Scientist: The target is a MliC family protein from Silvimonas: MLHLAQKALVTGLLALPALAWATPEQINGRYECANGQAFTVQSNAEMSHVRIRYAYRILDLAQTPVASGAAWGDGEWLWHSKGADSFLEHDGNMIAFECHKVAD

The starting binder is a nanobody: QVQLVESGGGLVQAGGSLRLSCAASGYTFSDYNMGWYRQAPGKERELVAGISAVTGSTYYADSVKGRFTISRDNAKNTVYLQMNSLKPEDTAVYYCAAQEFRRGSADYWGQGTQVTVSS

Predicted structure:
Amino acid sequence: MLHLAQKALVTGLLALPALAWATPEQINGRYECANGQAFTVQSNAEMSHVRIRYAYRILDLAQTPVASGAAWGDGEWLWHSKGADSFLEHDGNMIAFECHKVAD
Amino acid sequence: QVQLVESGGGLVQAGGSLRLSCAASGYTFSDYNMGWYRQAPGKERELVAGISAVTGSTYYADSVKGRFTISRDNAKNTVYLQMNSLKPEDTAVYYCAAQEFRRGSADYWGQGTQVTVSS
């Protein structure tokens, strides 16, 4: 009886560390794209929201489910990121291709 | 290491069509974003079409939207550019390019294929 309770408590700790896929430091910064577009990304601590400064716009995007990588959108705009690659869409049309975070 | 070989270029009359192919040799072709660039004499190289390795989403420059279509066949390690309604201003050397999405720093380029559109 006591051993089963201890095993249940230990399993609860595994969920929190496994959810840390990336950090704000890994995604925050300036991005430059193969088609000449550029923007900046700043996330909140939980990475549930990002603010993107693109052209003369400020985009406040919420994390949205995707099959691979991570994405943030507001129904009009979508930023998709996986590995070192990302892209930006407007109304389902890609407007920024092969976007990479640049070094400071 | 990826090697890229373009084919399908040539001389065509305005309003005509060409299909460019880019055959890739490499172990993880599906991990690469693929793009078609072009460079006319005295101009900078420009991206005209791209296809994401991650989602298959496509990009087109405004000058070619509705006329050009990029596609990829991962089973054949090949990317295509279907070019329709060609104009003299499409005359350029066309380059296939590949970038691995994980690292983002390694670009591979083909040697290019000439497309000439006569009026």

How does it sit?

Colleague: All structures and binding outcomes here are predicted, not measured. Numbering is sequential, without an antibody scheme. In the binder's CDR2 loop, Val54, Thr55, Ser57 and Tyr59 cover target strands bearing His80, Phe87, Met94 and Phe97. Framework Leu47 also meets target Phe97, and CDR1's Asn33 hydrogen-bonds to target Asp85. CDR3 pairs its backbone with target Ala84 and Asp85.

Scientist: In the first round, do binder edits asparagine 33 to aspartate, isoleucine 51 to threonine and tyrosine 59 to arginine favour binding?

Colleague: They strongly disfavour predicted binding, and no reliable pose emerges. Asp33 may repel target Asp85, while Arg59 removes an aromatic ring from target Met94 and Phe97. The starting design remains our template, the best so far.

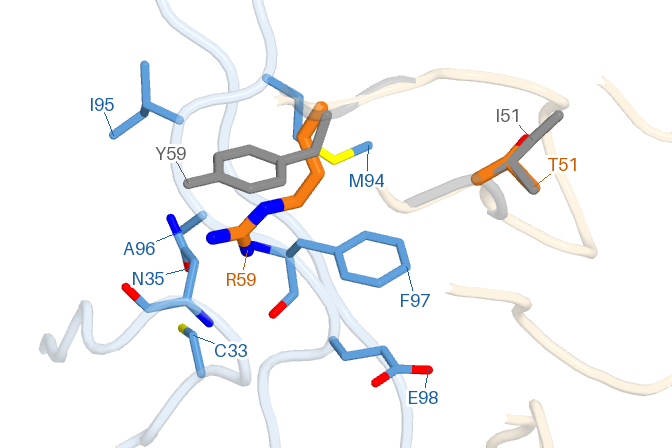
Tyrosine 59 to arginine and isoleucine 51 to threonine, overlaid on the template pose (old gray, new orange), with target Met94 and Phe97 in blue. In every panel, a dashed line is a polar contact in that particular model; a bond that most other predictions lack is treated as absent in the text.

Scientist: Do glycine 50 to valine, threonine 55 to lysine and serine 57 to aspartate make a better binder?

Colleague: No, a far poorer one is predicted, with no dependable placement. Binder Ser57 hydrogen-bonds to target Glu89, so aspartate there could set like charges together.

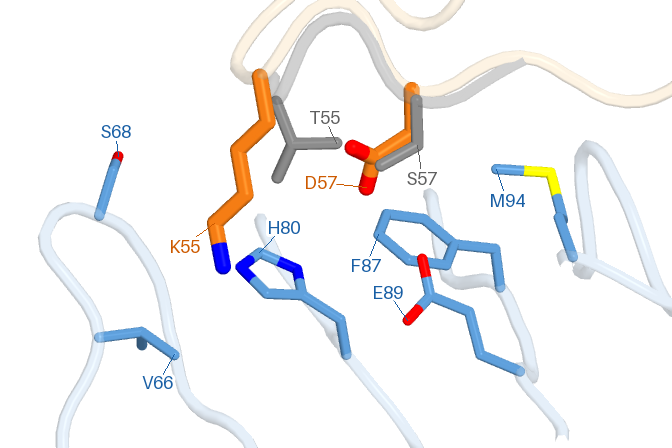
Serine 57 to aspartate and threonine 55 to lysine, overlaid near target Phe87 and Glu89.

Scientist: Would glycine 50 to tyrosine, tyrosine 59 to leucine and glycine 104 to threonine mature affinity?

Colleague: No, predicted affinity erodes sharply, and the pose is uncertain. Binder Gly50 grazes target Phe97 and Gly104 grazes target Ala84, so added side chains may not fit.

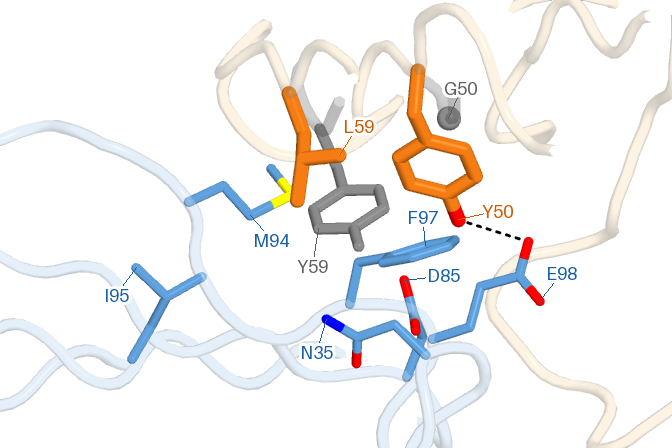
Tyrosine 59 to leucine and glycine 50 to tyrosine, near target Met94 and Phe97.

Scientist: Say we introduce valine 54 to lysine, threonine 55 to leucine and arginine 102 to tyrosine. Gain or loss?

Colleague: A large predicted loss, without a settled pose. Binder Val54 rests against target His80 and Lys82, where another positive charge may be unwelcome.

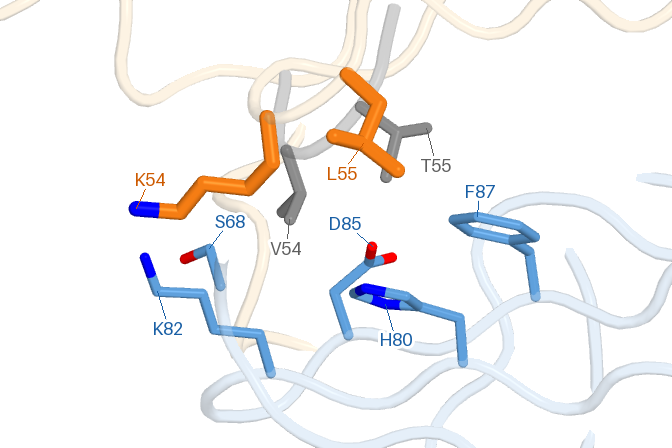
Threonine 55 to leucine and valine 54 to lysine, overlaid near target His80 and Lys82.

Scientist: Do valine 54 to isoleucine, threonine 55 to glycine and glutamine 99 to glycine favour binding?

Colleague: They heavily disfavour modelled binding. Ile54 adds contact with target Phe87, but Gly55 lets go of target His80 and Phe87, and Gly99 drops the hydrogen bond to target His100. Binder Phe101 loses its backbone bonds too. These losses may together outweigh the gains.

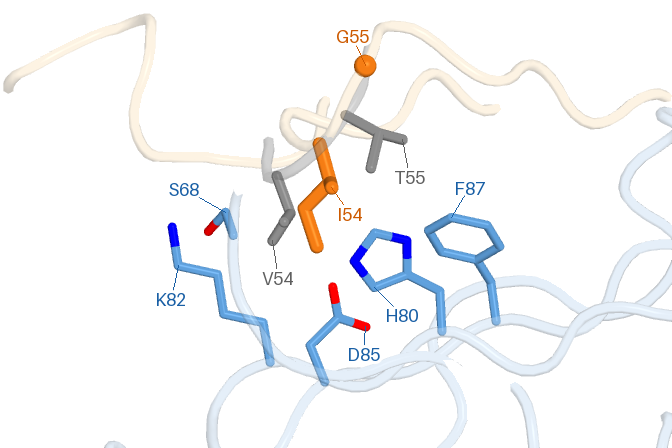
Valine 54 to isoleucine and threonine 55 to glycine, near target His80 and Phe87.

Scientist: Is the binder better with glycine 50 to arginine, tyrosine 59 to asparagine and phenylalanine 101 to tyrosine?

Colleague: No, it is computed to be much poorer, its placement unresolved. Small, polar asparagine probably cannot replace tyrosine's broad cover of target Met94 and Phe97.

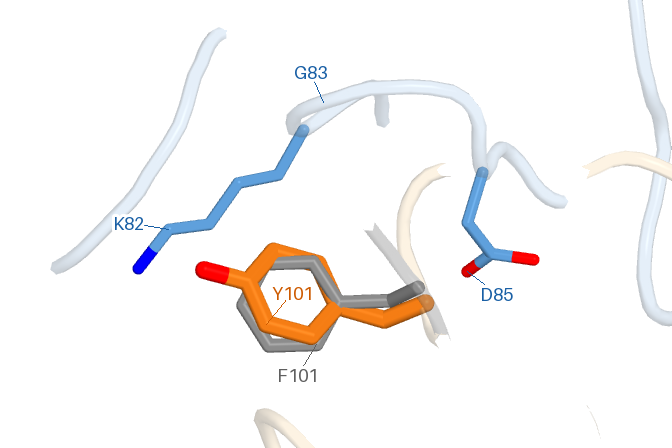
Phenylalanine 101 to tyrosine, overlaid near target Lys82 and Asp85.

Scientist: Would glycine 50 to asparagine, isoleucine 51 to valine and arginine 102 to lysine be affinity-maturing?

Colleague: No, expected affinity falls steeply, with no trustworthy pose. In the template, the first two positions only brush target Phe97, and Arg102 bonds to target Ala84 through its backbone. Those contacts don't explain the drop.

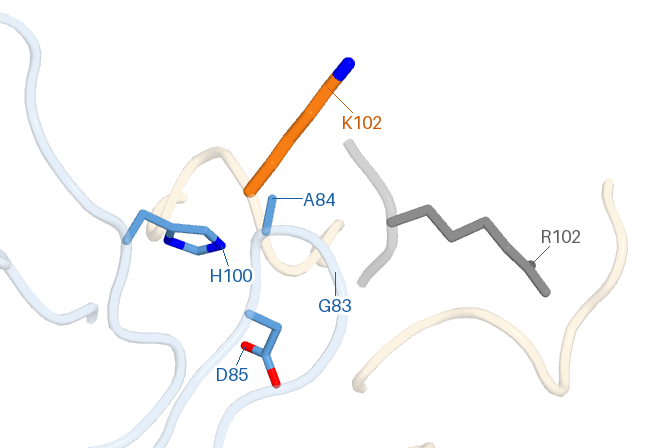
Arginine 102 to lysine, overlaid near target Ala84.

Scientist: Suppose we make serine 52 to valine, arginine 102 to isoleucine and glycine 104 to leucine. Gain or loss?

Colleague: A heavy predicted loss, leaving the docking unclear. Binder Ser52 lightly meets target Phe87, Met94 and Phe97. That hydrophobic patch might suit valine chemically, yet lack room for its branch.

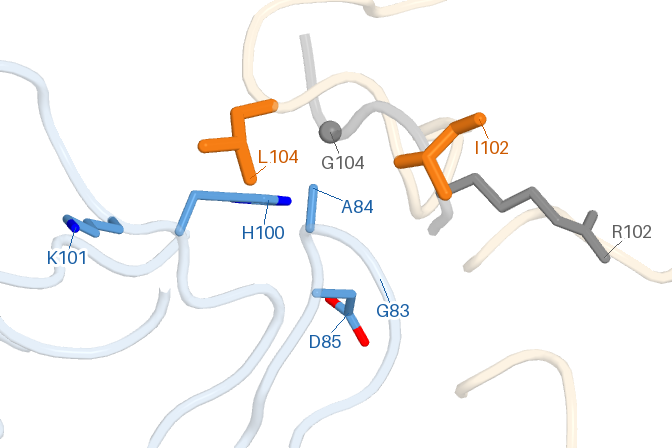
Glycine 104 to leucine and arginine 102 to isoleucine, overlaid near target Ala84 and His100.

Scientist: How do isoleucine 51 to tryptophan, phenylalanine 101 to tryptophan and arginine 102 to valine affect binding?

Colleague: They greatly disfavour it in the prediction, which finds no convincing pose. The bulky rings may distort the loops, including CDR3's pairing with target Ala84 and Asp85.

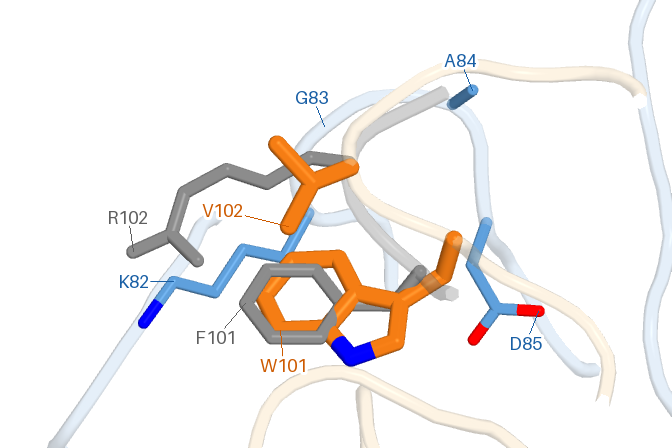
Phenylalanine 101 to tryptophan and arginine 102 to valine, overlaid near target Ala84 and Asp85.

Scientist: Do serine 52 to alanine, threonine 55 to valine and threonine 58 to leucine improve on the template?

Colleague: No, predicted binding is far poorer, and the orientation is doubtful. Each edit removes a hydroxyl, including one beside target His80 and Phe87. These might support CDR2's shape, but the contacts offer no clear cause.

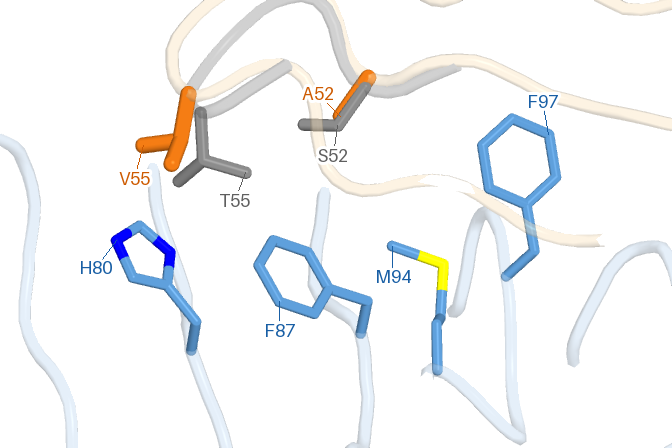
Threonine 55 to valine and serine 52 to alanine, overlaid near target His80 and Phe87.

Scientist: Would affinity mature with glycine 50 to leucine, isoleucine 51 to threonine and glycine 104 to valine?

Colleague: No, computed affinity erodes badly, with no firm pose. Replacing the glycines beside target Phe97 and His100 could crowd the interface or restrict the binder's backbone.

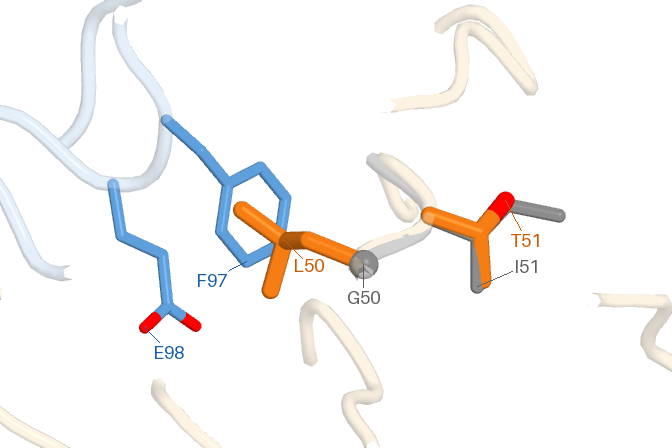
Glycine 50 to leucine and isoleucine 51 to threonine, overlaid near target Phe97 and Glu98.

Scientist: Take threonine 58 to methionine, glutamine 99 to leucine and arginine 102 to tyrosine. Gain, loss or no change?

Colleague: A large modelled loss, without reliable new contacts to inspect. Leucine's side chain cannot reproduce glutamine's hydrogen bond to target His100, though that alone need not be the cause.

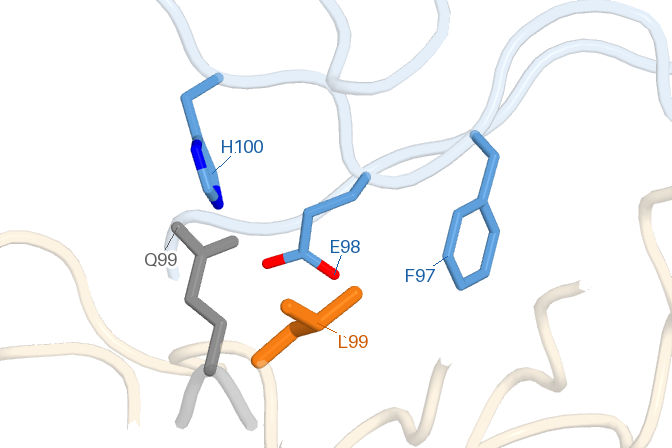
Glutamine 99 to leucine, near target Glu98 and His100.

Scientist: Do serine 52 to tyrosine, valine 54 to leucine and threonine 58 to isoleucine favour binding?

Colleague: They markedly disfavour predicted binding, leaving the pose undetermined. All enlarge CDR2 side chains, which might push the loop off target His80, Phe87 and Met94.

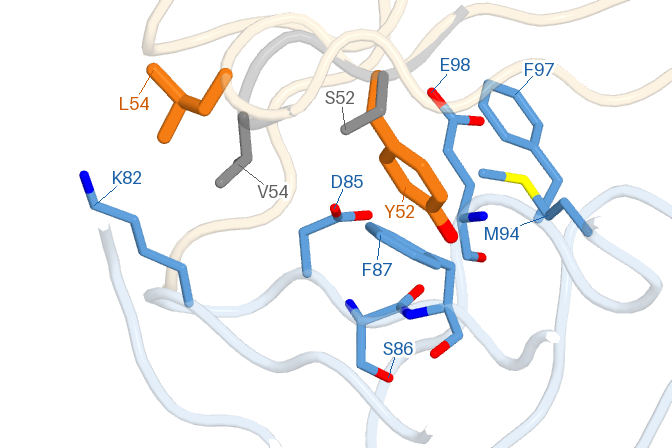
Serine 52 to tyrosine and valine 54 to leucine, overlaid near target Lys82 and Phe87.

Scientist: Is a version with glycine 50 to serine, serine 52 to arginine and phenylalanine 101 to methionine better?

Colleague: No, it is predicted to bind far worse and cannot be placed reliably. Arg52 would bring a long, charged side chain to target Phe87, Met94 and Phe97, probably a poor match. The template is still the starting design.

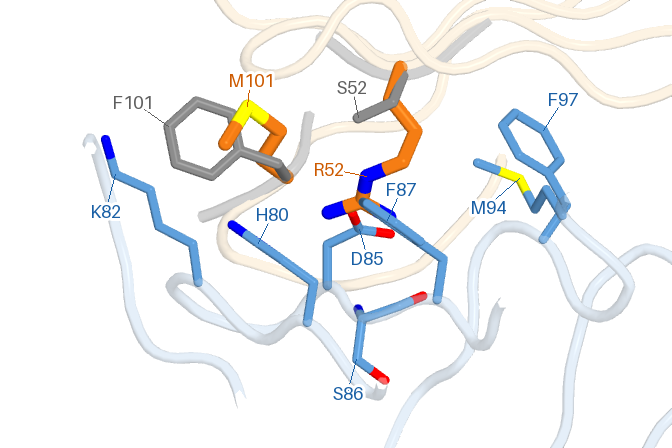
Phenylalanine 101 to methionine and serine 52 to arginine, overlaid near target Asp85 and Phe87.

Scientist: Would threonine 58 to methionine, glutamine 99 to glycine and glutamate 100 to arginine mature affinity?

Colleague: Yes, predicted affinity improves. Binder Glu100 has no steady partner, whereas Arg100 lies against target His100 and hydrogen-bonds to it, perhaps replacing the bond Gly99 gives up. Binder Phe101 trades its backbone bonds with target Ala84 and Asp85 for one with Glu98, and leaves target Lys82 for Phe97. Met58, like threonine, only skims target Met94. No edit is isolated, and all three enter the template.

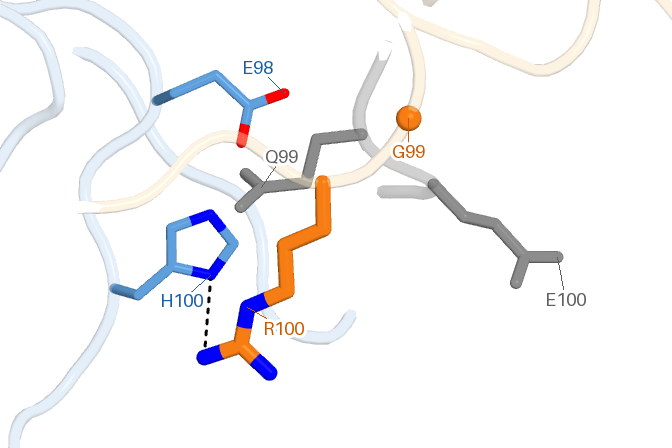
Glutamine 99 to glycine and glutamate 100 to arginine, near target Glu98 and His100.

Scientist: Say we add isoleucine 51 to valine, arginine 100 to threonine and phenylalanine 101 to glycine. Gain or loss?

Colleague: A predicted gain over the new template, so all three stay. Thr100 surrenders arginine's bond to target His100, and Gly101 makes only light contacts, losing phenylalanine's hold on target Phe97 and Glu98. However, binder Arg103 gains a backbone hydrogen bond to target His100. Val51, like isoleucine, just brushes target Phe97. Smaller residues may let CDR3 settle more comfortably, though the contacts don't fully explain the gain.

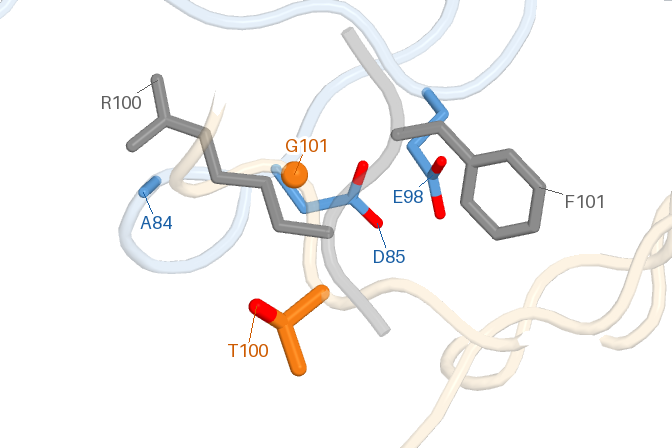
Phenylalanine 101 to glycine and arginine 100 to threonine, with the old binder overlaid on the new pose, near target Asp85 and Glu98.

Scientist: Which design is best overall?

Colleague: That one, with Val51, Met58, Gly99, Thr100 and Gly101. It has a confidently modelled interface and is predicted to bind better than the start: QVQLVESGGGLVQAGGSLRLSCAASGYTFSDYNMGWYRQAPGKERELVAGVSAVTGSMYYADSVKGRFTISRDNAKNTVYLQMNSLKPEDTAVYYCAAGTGRRGSADYWGQGTQVTVSS

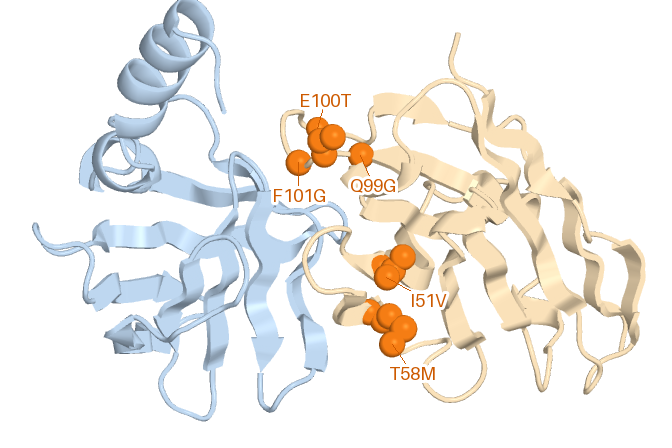
The final complex, target pale blue and binder pale orange, with changed side chains as orange spheres.

Scientist: What does this target want from a binder?

Colleague: The predictions favour hydrophobic cover for target Phe97, supplied by binder Leu47 and aromatic Tyr59, and compact side chains at binder 52, 54, 55 and 57 around target His80 and Phe87. Neutral hydrogen-bond donors meet the target's acids: binder Asn33 serves Asp85 and Glu98, and binder Ser57 serves Glu89. CDR3 fares best with small residues at 99 to 101, Arg102 against target Ala84, and Arg103 bonded to target His100.

They argue against replacing binder Gly50 or Gly104, enlarging Ser52, removing Tyr59's ring, or placing like charges together. Every round combines edits, so these cautions are inferences: Val51, Met58 and Gly99 each appear in a much poorer variant as well as in the best design.